Engineer: The target is a DUF7793 domain-containing protein from Saprospira grandis, possibly just one domain of it: MNLKELGQVGPTIYYLRKDGVIHTVTTDPQAIQLDLMIANFEFIKQLAIERKQALRMLTDFSGSQKMGKAERDFLKSEQMKTYAPYILGTALVTPNFLSRMIGNFVMSVSTNNHNVKLFGQEEQAVHWLLQLPSRIV

The starting design is a 63-residue minibinder: SSDEEKEKLISQLIMAKLILSALREMLKILEKNGDESSEENKAIVQQAIAIVEDIIEDLEKKL

Predicted starting complex, target first:
């Protein structure tokens, strides 16, 4: 296998790709829960510190996973701002065209605290992530 | 400039309200058709509405 497993937070497994992109795989995805969301951002922060580099995140995305008010509030929170320096960007990959169109449009008017973009194919997502300037942490 | 920042927020608010209106119309169409193959699309639109409502609320607080 060409991917190095870096760790796991609940159902989410983190892999290091040869190109340096961090690819996450979530088994049996369910509704997004706040405590797991925070645990994942803590893991991302520690991983970036260990690697001395802000991370390029690649994630498979299901547009039908629900995110409650608490999760949405967290993403806009001062606490989320403390994680943003450790993330160069997050590429979400989904085959659903409506999810991509709406998601990217919503992101364009969002007050989200980090750089997020949706893609139909992994190759496009990786290309975008690799163009982002590196940041030492 | 304070005036430039306020104009940017007003522009974002107008755009967010237009997006919300479009999403609500899209949901009505999806609900009226009753198409079970569109259940994923209904969930996507419903979640987008909630997010855009949050955005509008936040922008209005800043103005």

How does it sit on the target?

Analyst: It uses two helices. From helix 1, M15, I19 and L23 lie against a hydrophobic patch formed by the target's I102, F105 and V109. From helix 2, I44, V52 and I55 add packing, N41 hydrogen-bonds to the target's N96, and Q47 to the backbone of its Q65 and M67. The binder's D54 forms salt bridges with the target's K69 and R72, and D58 with its K76. All structures and outcomes here are computed, and none is confirmed by experiment.

Engineer: What does E57->L do in helix 2?

Analyst: Predicted affinity is about the same. The binder's E57 only grazes the target's K69, and leucine finds no steady partner. The salt bridge from D54 to K69 also disappears, apparently at little cost. The starting design remains the parent sequence.

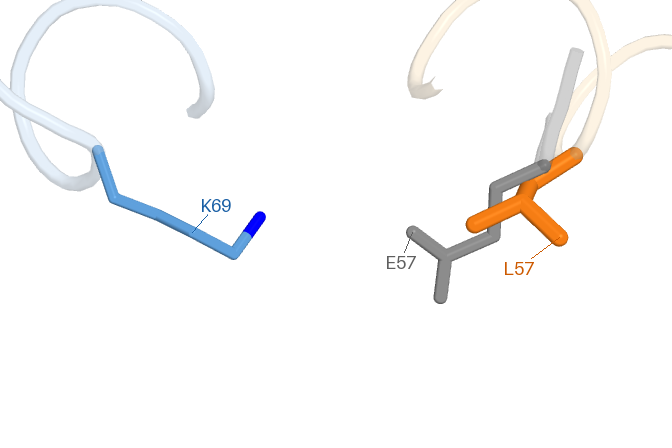
E57->L near the target's K69, with the old side chain gray, the new one orange and target residues blue. The close-ups each come from a single predicted structure, whose polar contacts are dashed; the description keeps to bonds found in a majority of the models.

Engineer: What about Q12->K + I19->F, both in helix 1?

Analyst: Predicted affinity is higher, and this variant becomes the parent sequence. K12 reaches the target's V109, where glutamine had no steady contact. Position 19 shifts from the target's F105 and V109 to I102 and F105, hydrophobic neighbors well suited to an aromatic ring. The binder's M26, A48 and L59 gain packing too, and D54 no longer sits close to the like charge of the target's D73. Neither substitution can be credited alone.

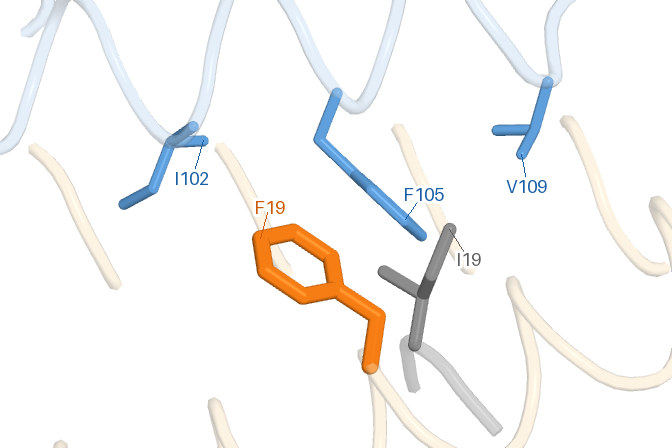
I19->F with the target's I102, F105 and V109.

Engineer: And F19->Q + I51->V, one in each helix?

Analyst: That lowers predicted affinity, so neither is kept. Glutamine holds on to the target's F105 but loses I102, while valine meets V106 just as isoleucine does. The binder's K62 also lets go of the target's T111. A polar amide on a hydrophobic patch is the likelier cause, though this pair cannot settle it.

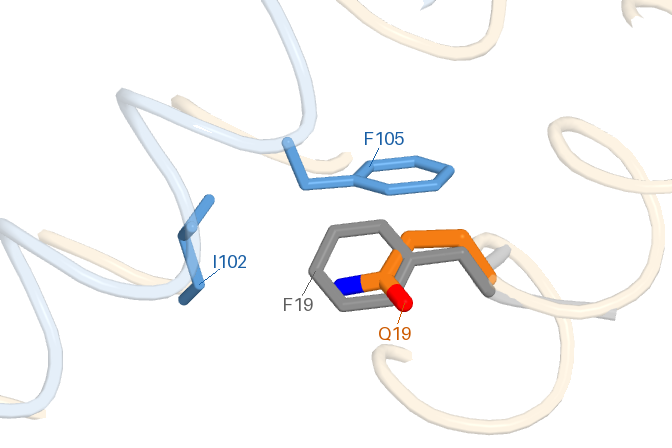
F19->Q beside the target's I102 and F105.

Engineer: How does L9->M + N41->G fare?

Analyst: It is set aside with lower predicted affinity. In helix 1, L9 only brushes the target's T111, and methionine has no steady contact. In helix 2, glycine has no side chain to replace N41's hydrogen bond to the target's N96 or its packing against L98. The binder's M26 loses L98 as well, and I51 loses V106. Removing the asparagine plausibly loosens this end of the interface.

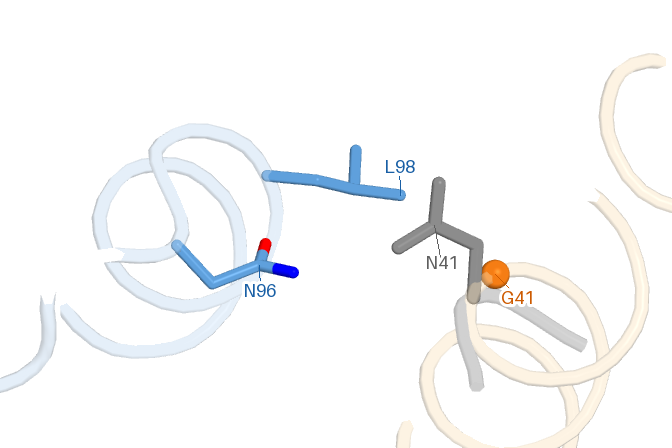
N41->G with the target's N96 and L98.

Engineer: What happens with M26->W + I55->R?

Analyst: Predicted affinity is far lower, and the parent sequence stays. There, M26 in helix 1 rests on the target's L98, and I55 in helix 2 on V109 and S110. The variant has no reliable placement on the target, so its contacts cannot be read. Tryptophan may be too bulky, or arginine may bring charge into a spot suited to a hydrophobe.

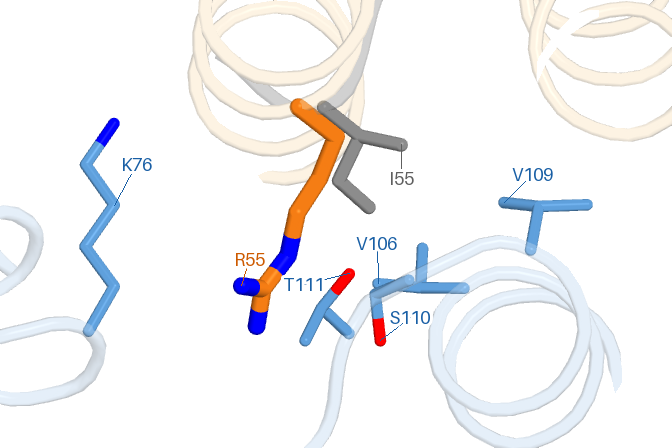
I55->R amid the target's K76, V106, V109, S110 and T111.

Engineer: Suppose the variant is K12->P + E40->F.

Analyst: Predicted affinity comes out lower, and both are dropped. In helix 2, phenylalanine packs against the target's N96, which glutamate hardly reaches. But P12 keeps only a faint touch on V109, and the binder's I55, L59 and K62 lose contacts with the target's V109 or T111. Proline lacks the backbone NH that a helix relies on, so it may distort helix 1 and unsettle that region.

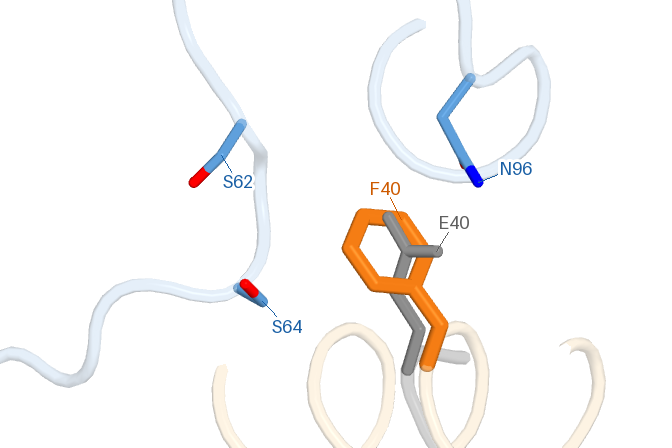
E40->F near the target's S62, S64 and N96.

Engineer: What does F19->Q do by itself?

Analyst: Alone, it gives lower predicted affinity and is not adopted. Again the target's F105 stays in contact and I102 is lost. Farther away, the binder's K12 comes off V109, and L59 and K62 stop packing against T111. This isolates position 19 and suggests that the ring both covers the hydrophobic patch and helps seat the rest of the binder.

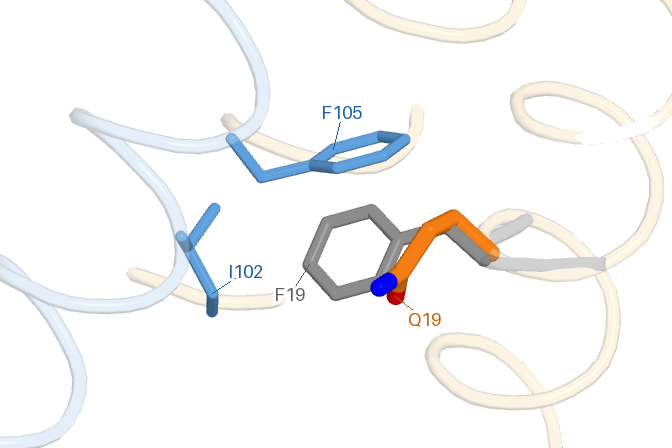
F19->Q with the target's I102 and F105.

Engineer: And A48->N + K62->Q in helix 2?

Analyst: Predicted affinity hardly moves, leaving the parent sequence in place. Asparagine lies against the target's I102 as alanine does. Glutamine gives up K62's hydrogen bond and most of its contact with T111, and the binder's I51 loses V106. Those contacts seem dispensable, unless the two substitutions offset each other.

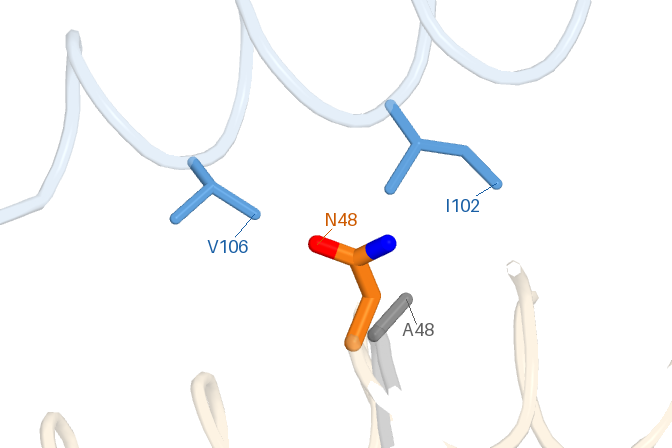
A48->N beside the target's I102 and V106.

Engineer: What comes of A50->I, also in helix 2?

Analyst: This raises predicted affinity and gives a new parent sequence. The contacts do not explain why: both side chains only skim the target's R72, and the binder's Q47 stops packing against K66. Isoleucine might shelter the aliphatic stem of the arginine a little better, but that is conjecture.

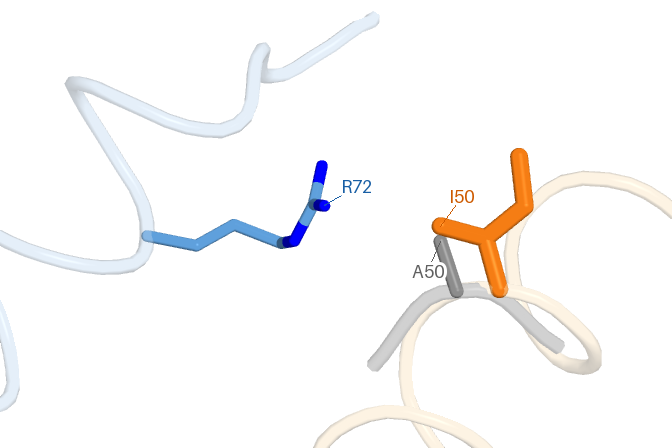
A50->I next to the target's R72.

Engineer: How about F19->Q + V52->Q?

Analyst: Predicted affinity is much lower, so the variant is discarded. Q19 meets the target's F105 and V109 but not I102. In helix 2, V52 lightly touches V106, and glutamine there lightly touches V106 and V109. The binder's K12 loses V109, while M26 and I44 lose L98. A second polar group by the hydrophobic face may compound the loss of the ring.

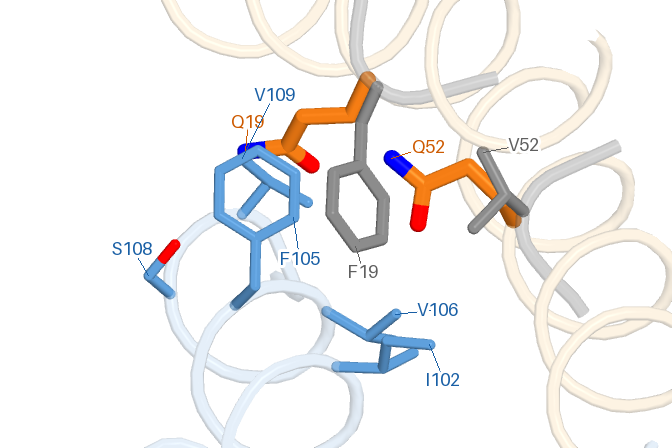
F19->Q + V52->Q with the target's I102, F105, V106, S108 and V109.

Engineer: And M15->K + F19->Q, a turn apart on helix 1?

Analyst: Here predicted affinity is far lower, and neither carries forward. M15 packs against the target's V109, whereas lysine lies against F105. Q19 again misses I102, and the binder's I44 loses L98. Putting a charge and an amide in place of two hydrophobes probably leaves this patch poorly matched.

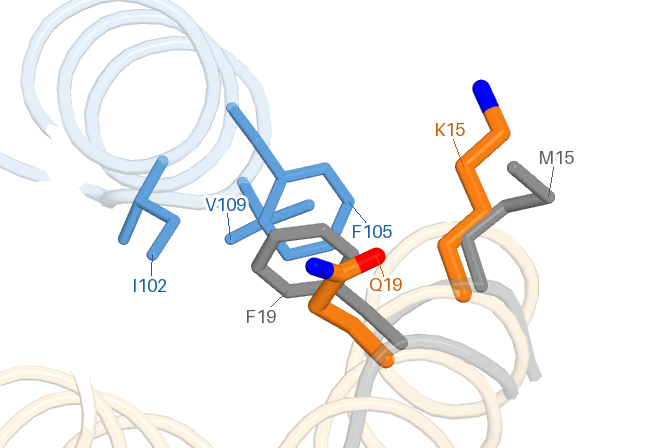
M15->K + F19->Q facing the target's I102, F105 and V109.

Engineer: What about F19->Y + I50->A?

Analyst: The pair makes predicted affinity much lower, and the parent sequence stands. Tyrosine keeps the target's I102 and F105, and position 50 stays at the fringe of R72, so the contacts offer no explanation. I50->A undoes an earlier gain, and tyrosine's hydroxyl may be awkward on a nonpolar surface, but their shares are unknown.

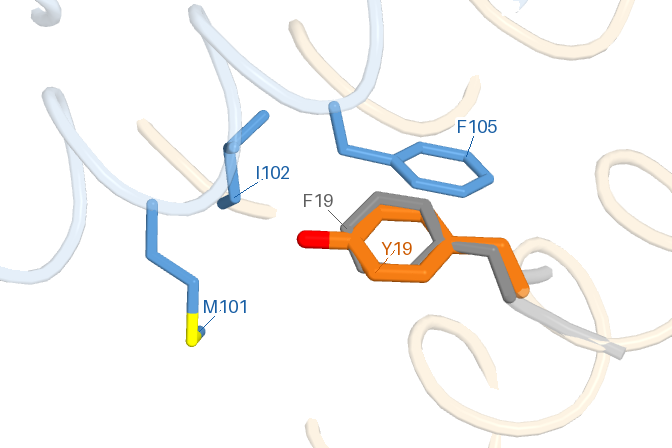
F19->Y near the target's M101, I102 and F105.

Engineer: What does E40->D + Q47->S + I50->L do along helix 2?

Analyst: Lower predicted affinity rules that combination out. Aspartate loses glutamate's faint contact with the target's N96. Q47 brushes K66 and M67, while the shorter serine brushes only K66. Leucine skims R72 as isoleucine does. Reduced reach may matter, but these changes are too small to identify a cause.

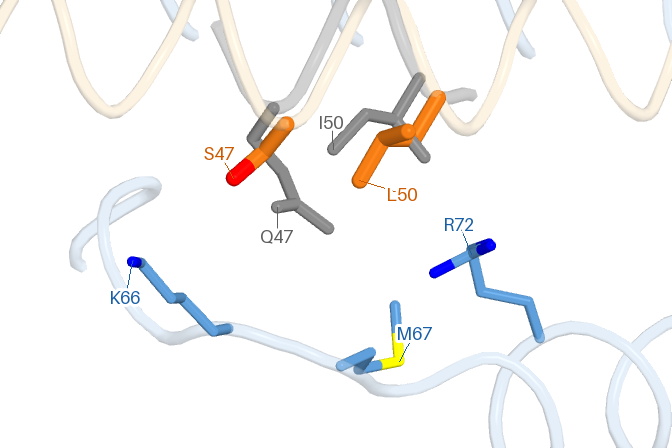
Q47->S + I50->L with the target's K66, M67 and R72.

Engineer: And L23->A + A43->I?

Analyst: Predicted affinity is higher, making this the parent sequence. In helix 1, alanine gives up L23's packing against the target's I102. In helix 2, isoleucine reaches the loop residue S64, with which A43 has no steady contact in the previous parent sequence, and Q47 regains K66. The binder's I51 loses V106, and K62 loses its hydrogen bond to T111. A closer fit to the loop may outweigh those losses, though neither substitution is isolated.

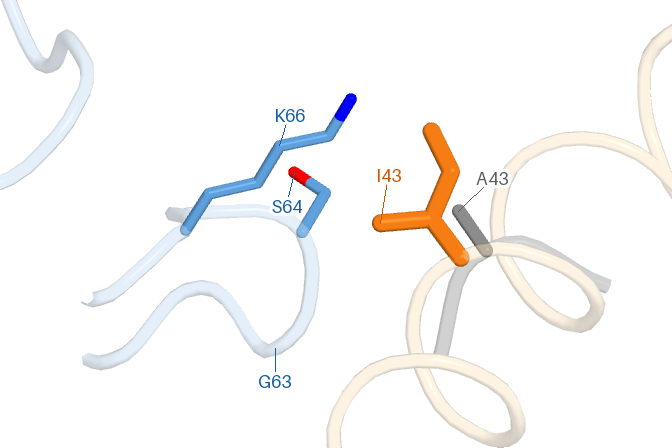
A43->I beside the target's G63, S64 and K66.

Engineer: How does F19->Q + I50->A + K62->L turn out?

Analyst: Predicted affinity falls far lower, and none is retained. Q19 loses the target's I102. The binder's I50 by now packs against R72 and its K62 against T111, and their replacements make only glancing contact. Q47 gains a hydrogen bond to the backbone of the target's Q65, and D54 a salt bridge to K69, but these polar gains apparently cannot make up for the lost packing.

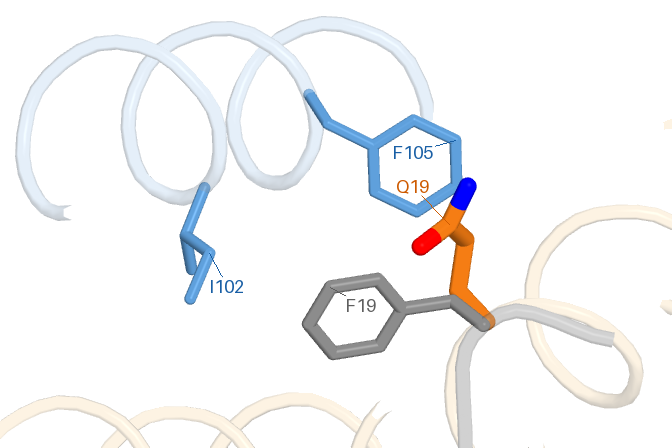
F19->Q against the target's I102 and F105.

Engineer: What about K32->E + S37->G + A48->G?

Analyst: With these, predicted affinity is higher, and all three carry forward. Position 32 in helix 1 and position 37 in helix 2 have no steady target contact before or after. G48 only grazes the target's I102, where alanine packs, while the binder's I51 regains V106. Removing the methyl group might let helix 2 settle differently, but the contacts do not single out a cause.

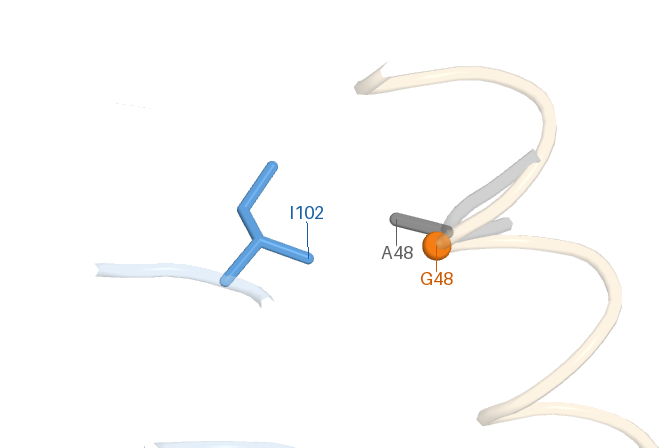
A48->G near the target's I102.

Engineer: Which design is best overall?

Analyst: That last variant, with a confidently modelled interface and far higher predicted affinity than the start. It carries Q12->K + I19->F + L23->A + K32->E + S37->G + A43->I + A48->G + A50->I.

Its sequence is: SSDEEKEKLISKLIMAKLFLSAAREMLKILEENGDEGSEENKIIVQQGIIIVEDIIEDLEKKL

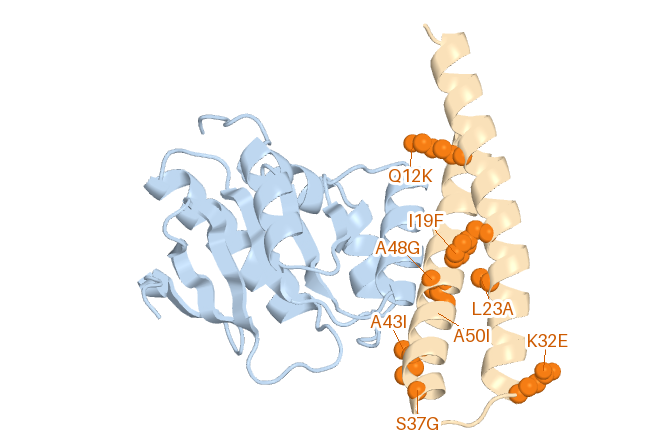
The whole final complex, with the target pale blue, the binder pale orange and side chains that differ from the start as orange spheres.

Engineer: So what does this target want from a binder?

Analyst: The predictions favor hydrophobic cover for the target's L98, I102, F105, V106 and V109. The binder's F19 sits on I102 and F105, supported by M15, I51 and I55 nearby and by M26, I44 and V45 at L98. Isoleucine is favored at binder position 50, beside the target's R72, and possibly at 43, against its S64 and K66.

Around that core, the best model uses polar side chains. The binder's N41 hydrogen-bonds to the target's N96, Q47 to the backbone of M67, and K12 to the backbone of S110. Acidic D54 and D58 pair with the target's R72 and K76.

The clearest thing to avoid is trading F19 for glutamine. On evidence from combined substitutions only, the predictions also disfavor charged or polar residues at binder positions 15, 52 and 55, tyrosine at 19, tryptophan at 26, proline at 12 and glycine at 41. Positions 48 and 57 look more forgiving.